# Reshaping a nanobody against a DNA primase

The target is a DNA primase from Alphaproteobacteria, or possibly one domain of it. The site is a largely helical surface that mixes aromatic, aliphatic and polar side chains.

Target sequence: MRLMLIAALSTLPLSATAQNPICAPTGEIVARAVEARKDGQEAPQAIKVISADMTGEMAPYEPAVQPLVDWVYTLDEGQLAEDVAGSYVTQCEAQ

Starting nanobody: DVQLQASGGGSVQAGGSLRLSCVASQNVSNFFFLGWYRQVPGSQRERVALIDPFGIEYAGSVEGRFTISRDNAKNSIYLQMNNLKPEDSAVYYCRATGSDPYWGQGTQVTVSS

Numbering runs sequentially along each chain and follows no antibody scheme. Every structure and binding outcome here is a computer prediction, not a measurement.

At the start, the binder's CDR1 loop sets F32 against target L68, W71 and Y88, and F33 against target Y88, C92 and Q95. CDR2 brings P53 and F54 to the area around target A64, while CDR3 meets target Q91 and Q95. Each step makes one substitution in the running best, which is initially this design.

## Step 1: F54W

Does F54W leave the binder binding better or worse than the running best?

Prediction: Neither; binding looks about equal.

Binder F54 rests against target I22, T26, Y61 and A64. Tryptophan keeps these except Y61, and binder P53 loses target A64. The larger ring seems tolerated but finds no new partner, so phenylalanine stays.

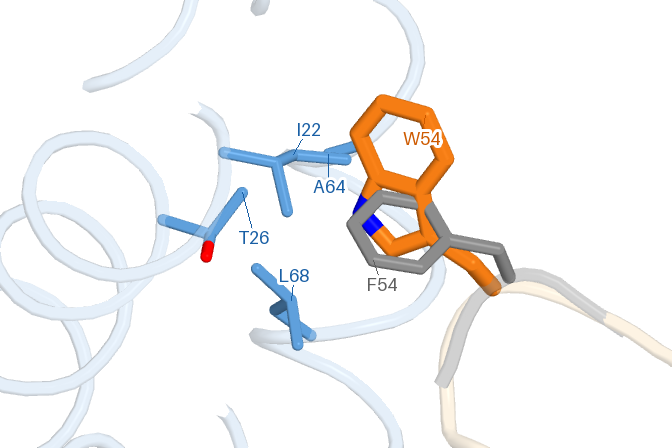
F54W near target I22, T26, A64 and L68, with the old binder laid onto the new pose, the old side chain gray, the new one orange and target residues blue. In every panel, a dashed line is a polar contact in that particular model; the text counts only contacts that most of the models share.

## Step 2: G98N

What is the binding consequence of G98N?

Prediction: A large improvement.

Binder G98, in CDR3, only grazes target W71 and Q91. Asparagine lies against W71, as binder S99 now does too. Binder F32 leaves W71 and gains target A64, while binder F54 adds target P63. A compact side chain probably covers tryptophan surface that glycine cannot, though the neighbours' rearrangement may also help. G98N joins the running best.

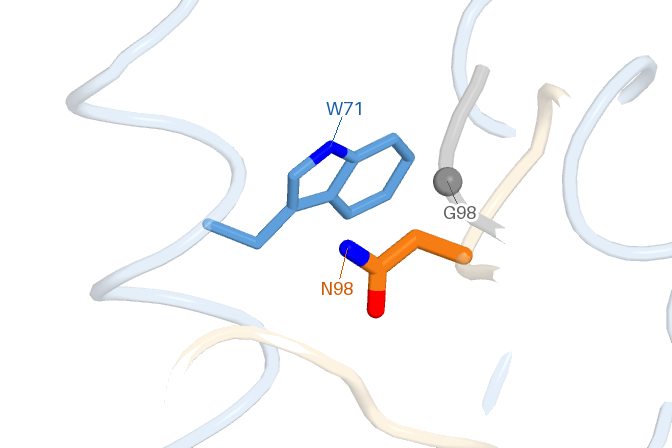
G98N beside target W71.

## Step 3: F32D

How does F32D fare against the running best?

Prediction: It fares far worse.

Binder F32 now sits among target I22, A64, L68 and Y88. With aspartate, the binder has no reliable modelled placement, so new contacts cannot be read. Burying a charge in this nonpolar patch is probably costly. F32 stays.

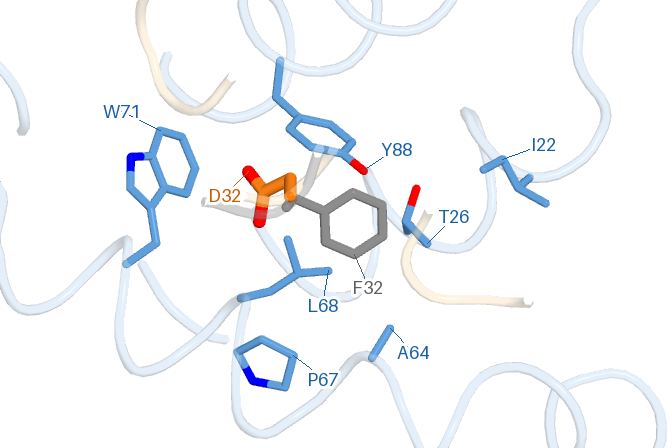
F32D with target I22, A64, L68, W71 and Y88.

## Step 4: F32S

Is binding better or worse with F32S?

Prediction: Worse.

Serine only brushes target L68 and Y88 and lacks the ring's reach to I22 and A64. Contact with target Q91 passes from binder T97 to P101. A small polar group likely leaves the patch poorly covered, and it is dropped.

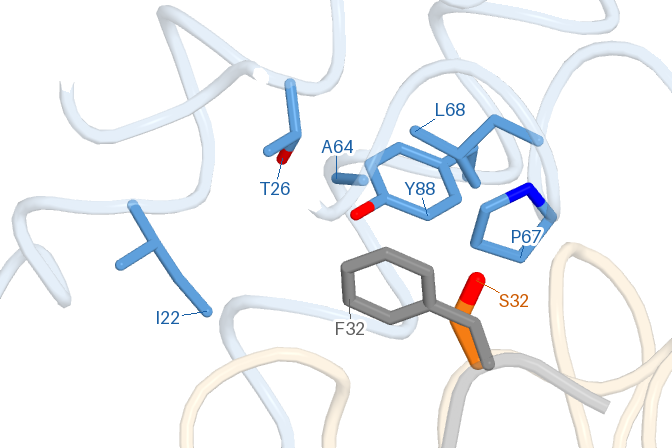
F32S with target I22, A64, L68 and Y88.

## Step 5: S99W

What does S99W do to binding?

Prediction: A steep decline.

Binder S99, in CDR3, touches target W71 and S87. Tryptophan keeps S87 but leaves W71 for Q79, E82 and V84. The bulky ring may be forced toward a more polar surface that suits it poorly. Serine stays.

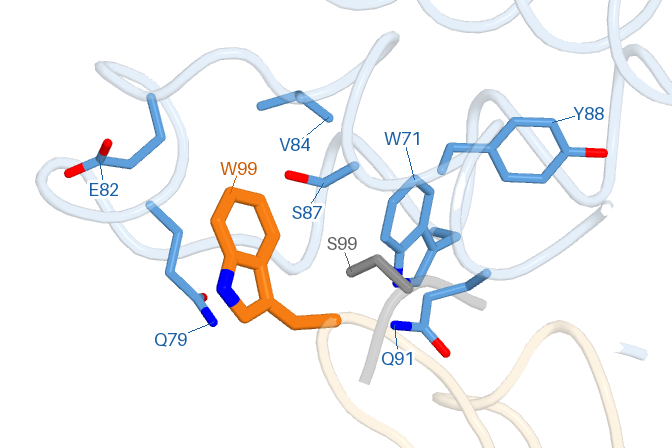
S99W among target W71, Q79, E82, V84 and S87.

## Step 6: P53I

How does P53I compare with the running best?

Prediction: It fares worse.

Binder P53 touches target P63. Isoleucine adds target A64, but binder T97 loses target Q91. The local contacts do not explain the decline; proline may help hold CDR2 in shape, and it is retained.

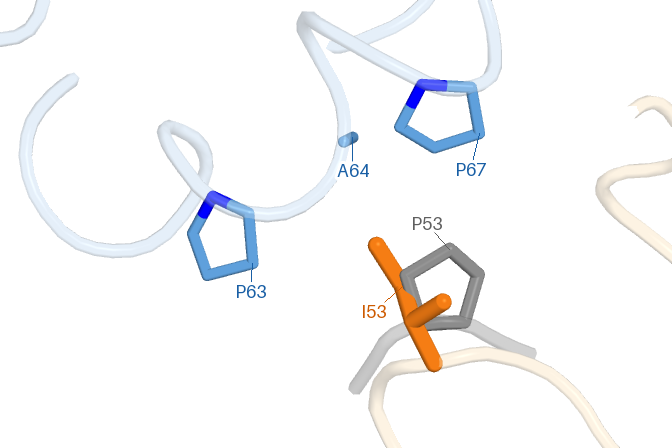
P53I beside target P63, A64 and P67.

## Step 7: N30Y

With N30Y, does the binder hold the target more or less tightly than the running best does?

Prediction: Neither; binding looks about the same.

Binder N30, in CDR1, skims target W71, whereas tyrosine leans on target D70 and T74. Covering these polar residues at the edge of the site apparently earns little. The running best is unchanged.

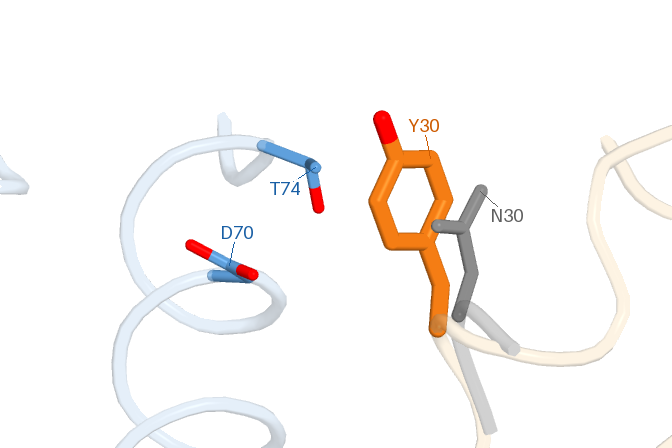
N30Y beside target D70 and T74.

## Step 8: F32T

What is the effect of F32T on binding?

Prediction: A large decline.

Threonine meets target W71 and Y88, giving up the phenylalanine's contacts with I22, A64 and L68. Like serine, it brings a hydroxyl to a hydrophobic surface, though the contacts do not say why it costs more. It is not kept.

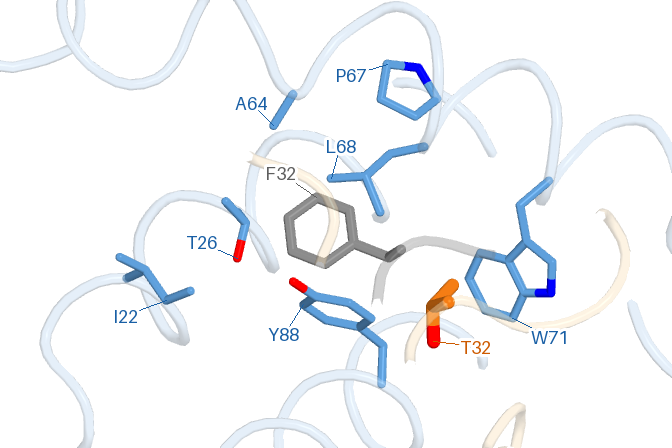
F32T with target I22, A64, L68, W71 and Y88.

## Step 9: F54L

How does F54L fare against the running best?

Prediction: It fares worse.

Leucine holds target I22, Y61 and A64 but lets go of T26 and P63, and the binder shifts position. Binder F32 trades target A64 and L68 for W71, binder N98 loses W71, and binder P53 picks up L68. The cost may lie in this wider rearrangement. F54 stays.

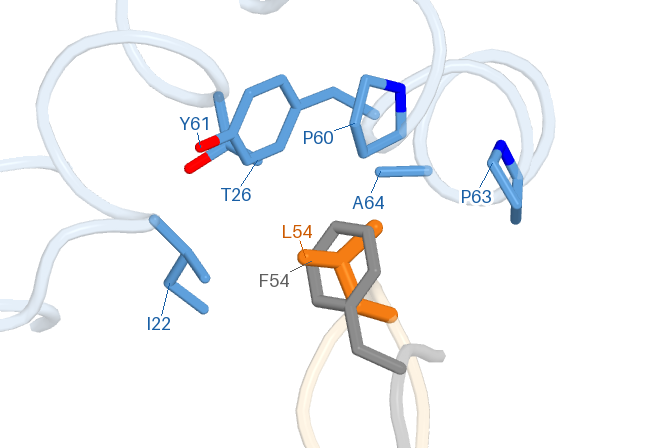
F54L with target I22, T26, Y61, P63 and A64.

## Step 10: F32P

Does the F32P variant bind the target better or worse than the running best?

Prediction: Better.

Proline gives up target I22 and A64, keeps L68 and Y88, and adds W71. Binder N30 gains target T74 and binder P101 gains target Q91, although the hydrogen bond from binder R95 to target Q95 goes. Unlike serine and threonine, proline is nonpolar and stays firmly against L68; it may also stiffen CDR1. The running best becomes G98N + F32P.

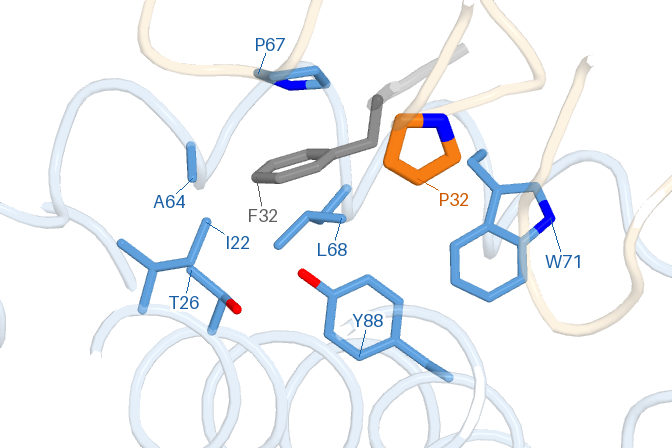
F32P with target I22, A64, L68, W71 and Y88.

## Step 11: F54L

What is the binding consequence of F54L with proline at binder position 32?

Prediction: Improvement.

Leucine keeps target I22, Y61, P63 and A64, shedding only T26. Binder P53 gains target L68, while binder S99 loses target W71 and S87 and binder P101 loses target Q91. This time binder N98 stays on W71. Only position 32 differs from step 9, so the value of leucine depends on that residue; perhaps compact proline lets it settle without displacing the binder. F54L is carried forward.

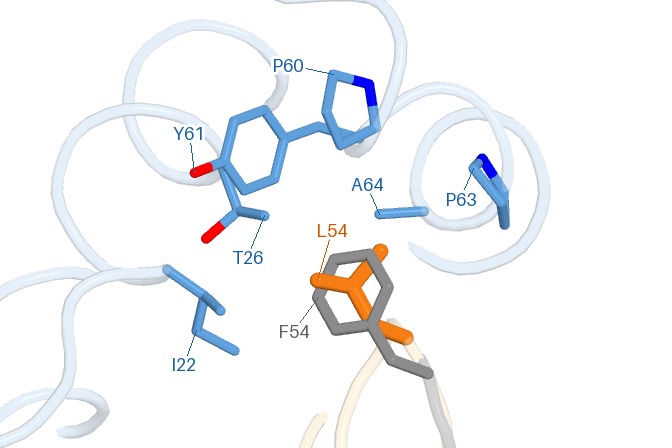
F54L with target I22, T26, Y61, P63 and A64.

## Step 12: N98R

How does N98R compare with the running best?

Prediction: It fares worse.

Arginine still lies against target W71, but binder P32 loses target L68. Reaching the tryptophan is apparently not enough, and the long, charged side chain may nudge CDR1 out of place. Asparagine stays.

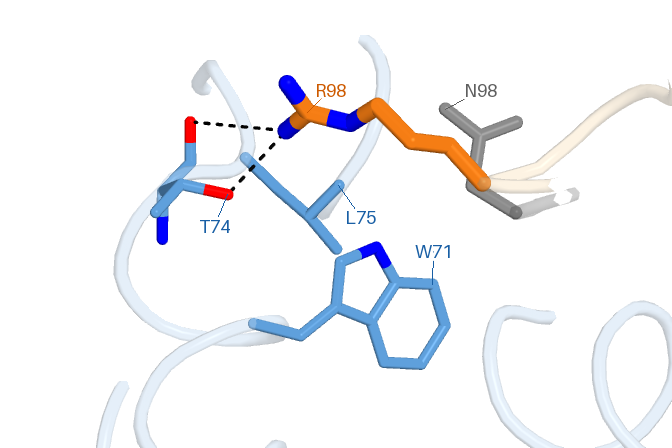
N98R beside target W71, T74 and L75.

## Step 13: D100S

Is binding better or worse with D100S?

Prediction: Neither; it looks about equal.

At this CDR3 position, aspartate and serine both make only glancing contact with target Q91. The charge seems to matter little so far out, and D100 remains.

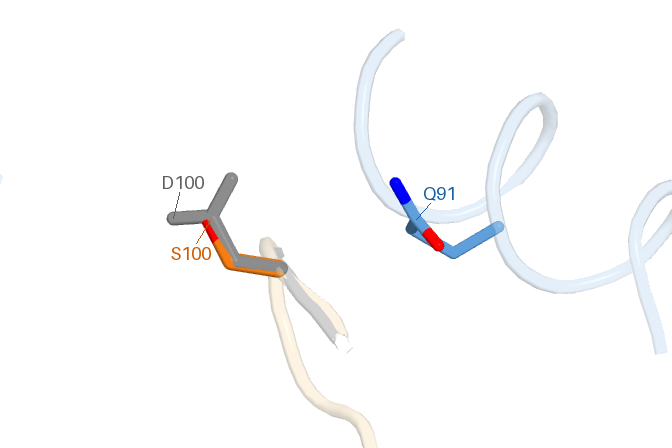
D100S near target Q91.

## Step 14: P32T

What does P32T do to binding?

Prediction: A decline.

Threonine keeps target W71 and Y88 but, as in step 8, misses L68. Binder N30 also loses target T74, and binder N98 loses W71. Similar size apparently cannot replace proline's nonpolar, rigid ring, so P32 stays.

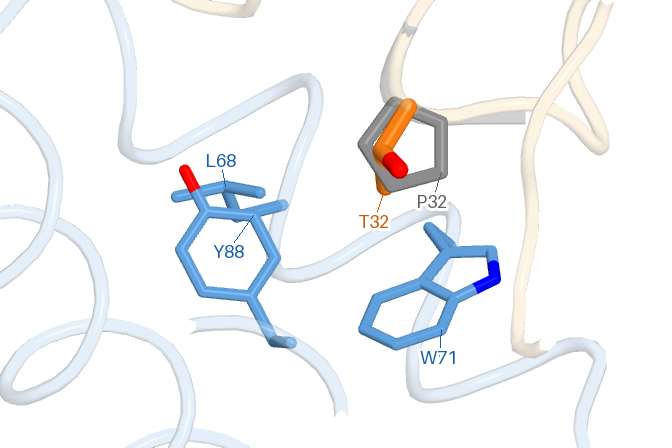
P32T with target L68, W71 and Y88.

## Step 15: F33S

How does F33S fare against the running best?

Prediction: It fares worse.

Binder F33 covers target Y88, C92 and Q95. Serine offers only a hydrogen bond to Q95. Binder L50 also reaches Q95 and binder S99 regains target W71 and S87, but these gains seem not to repay the lost aromatic surface. F33 is retained.

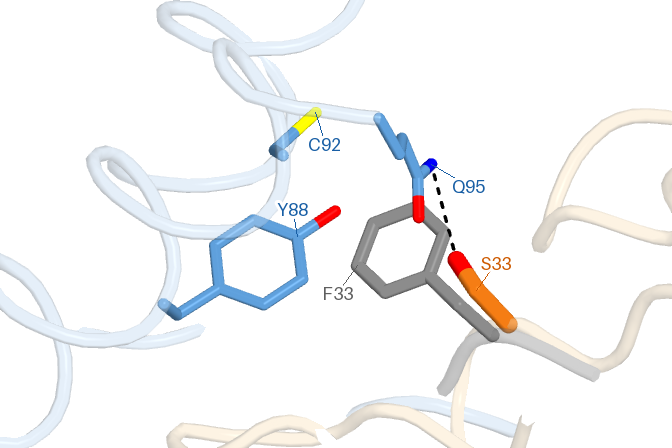
F33S with target Y88, C92 and Q95.

## Step 16: L54Y

Does L54Y leave the binder binding better or worse than the running best?

Prediction: Far worse.

Tyrosine keeps target I22 and Y61 but moves from P63 and A64 to P60, and binder P32 loses target L68. Size alone is an unlikely cause, since phenylalanine and tryptophan are tolerated in earlier designs. The hydroxyl may fit poorly, or proline at 32 may leave this position less forgiving. Leucine stays.

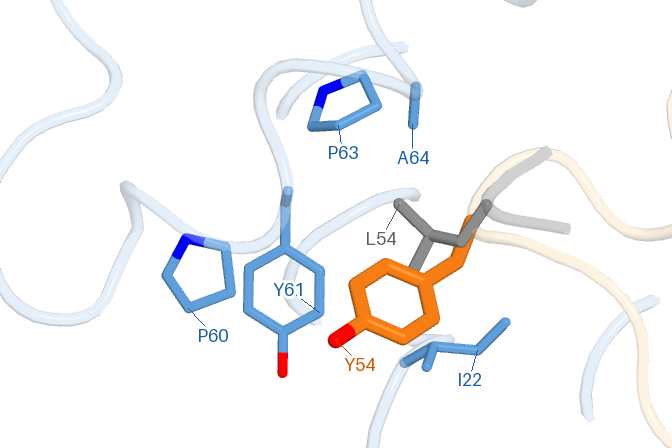
L54Y with target I22, P60, Y61, P63 and A64.

## Step 17: S29Q

What is the binding consequence of S29Q?

Prediction: Essentially none.

Binder S29, in CDR1, brushes target W71. Glutamine extends to target D70 as well, but touches both only lightly, and probably remains mostly in solvent. It is not adopted.

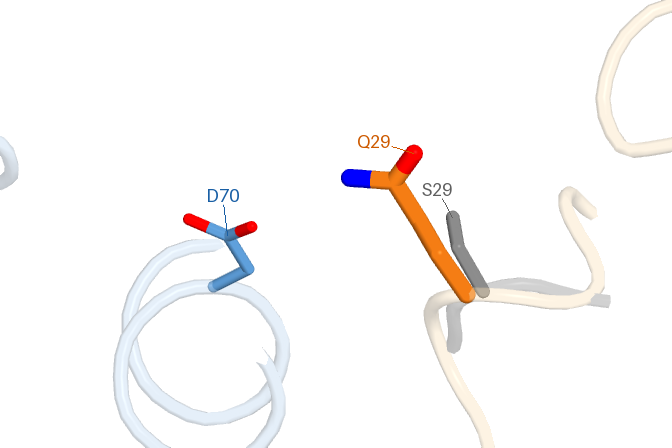
S29Q near target D70.

## Step 18: P32Y

How does P32Y compare with the running best?

Prediction: It fares far worse.

Tyrosine keeps target W71 and Y88 but exchanges L68 for Q91. The hydrogen bond from binder R95 to target Q95 returns, while binder N98 loses W71. The large, polar-tipped ring seems to point away from the patch that phenylalanine and proline cover. P32 stays.

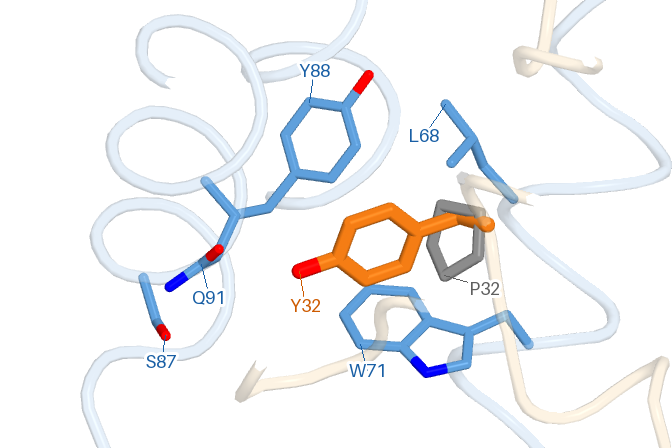
P32Y with target L68, W71, S87, Y88 and Q91.

## The resulting design

The best design overall is G98N + F32P + F54L, predicted to bind far better than the start, with a confidently modelled interface.

Final sequence: DVQLQASGGGSVQAGGSLRLSCVASQNVSNFPFLGWYRQVPGSQRERVALIDPLGIEYAGSVEGRFTISRDNAKNSIYLQMNNLKPEDSAVYYCRATNSDPYWGQGTQVTVSS

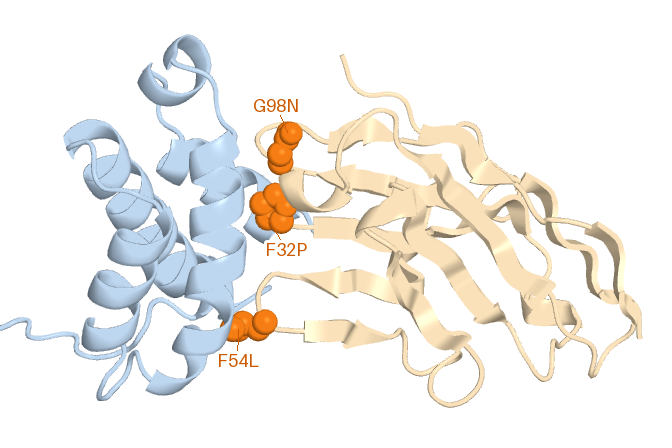
The whole final complex, with the target pale blue, the binder pale orange and side chains that differ from the start as orange spheres.

## What this target wants

The predictions favor nonpolar side chains across the middle of the site: binder P32 on target L68, W71 and Y88, F33 on target Y88, C92 and Q95, and P53 on target A64 and L68. Binder position 54 favors a hydrophobic residue against target I22, Y61, P63 and A64, with leucine beating phenylalanine only once proline occupies position 32. Binder position 98 favors a compact asparagine against target W71.

Modelled hydrogen bonds line the edges, from the backbones of binder N30 and S99 to target W71 and Q91 respectively, and from binder R47 and T97 to target Q95. The side-chain changes tried at binder positions 29, 30 and 100 make little predicted difference.

The predictions argue against charged or hydroxyl-bearing residues at binder position 32, serine at 33, isoleucine at 53, tyrosine at 54, arginine at 98 and tryptophan at 99. Above all, they favor keeping binder residue 32 against target L68 and binder N98 against target W71, since many of the declines disturb one or both.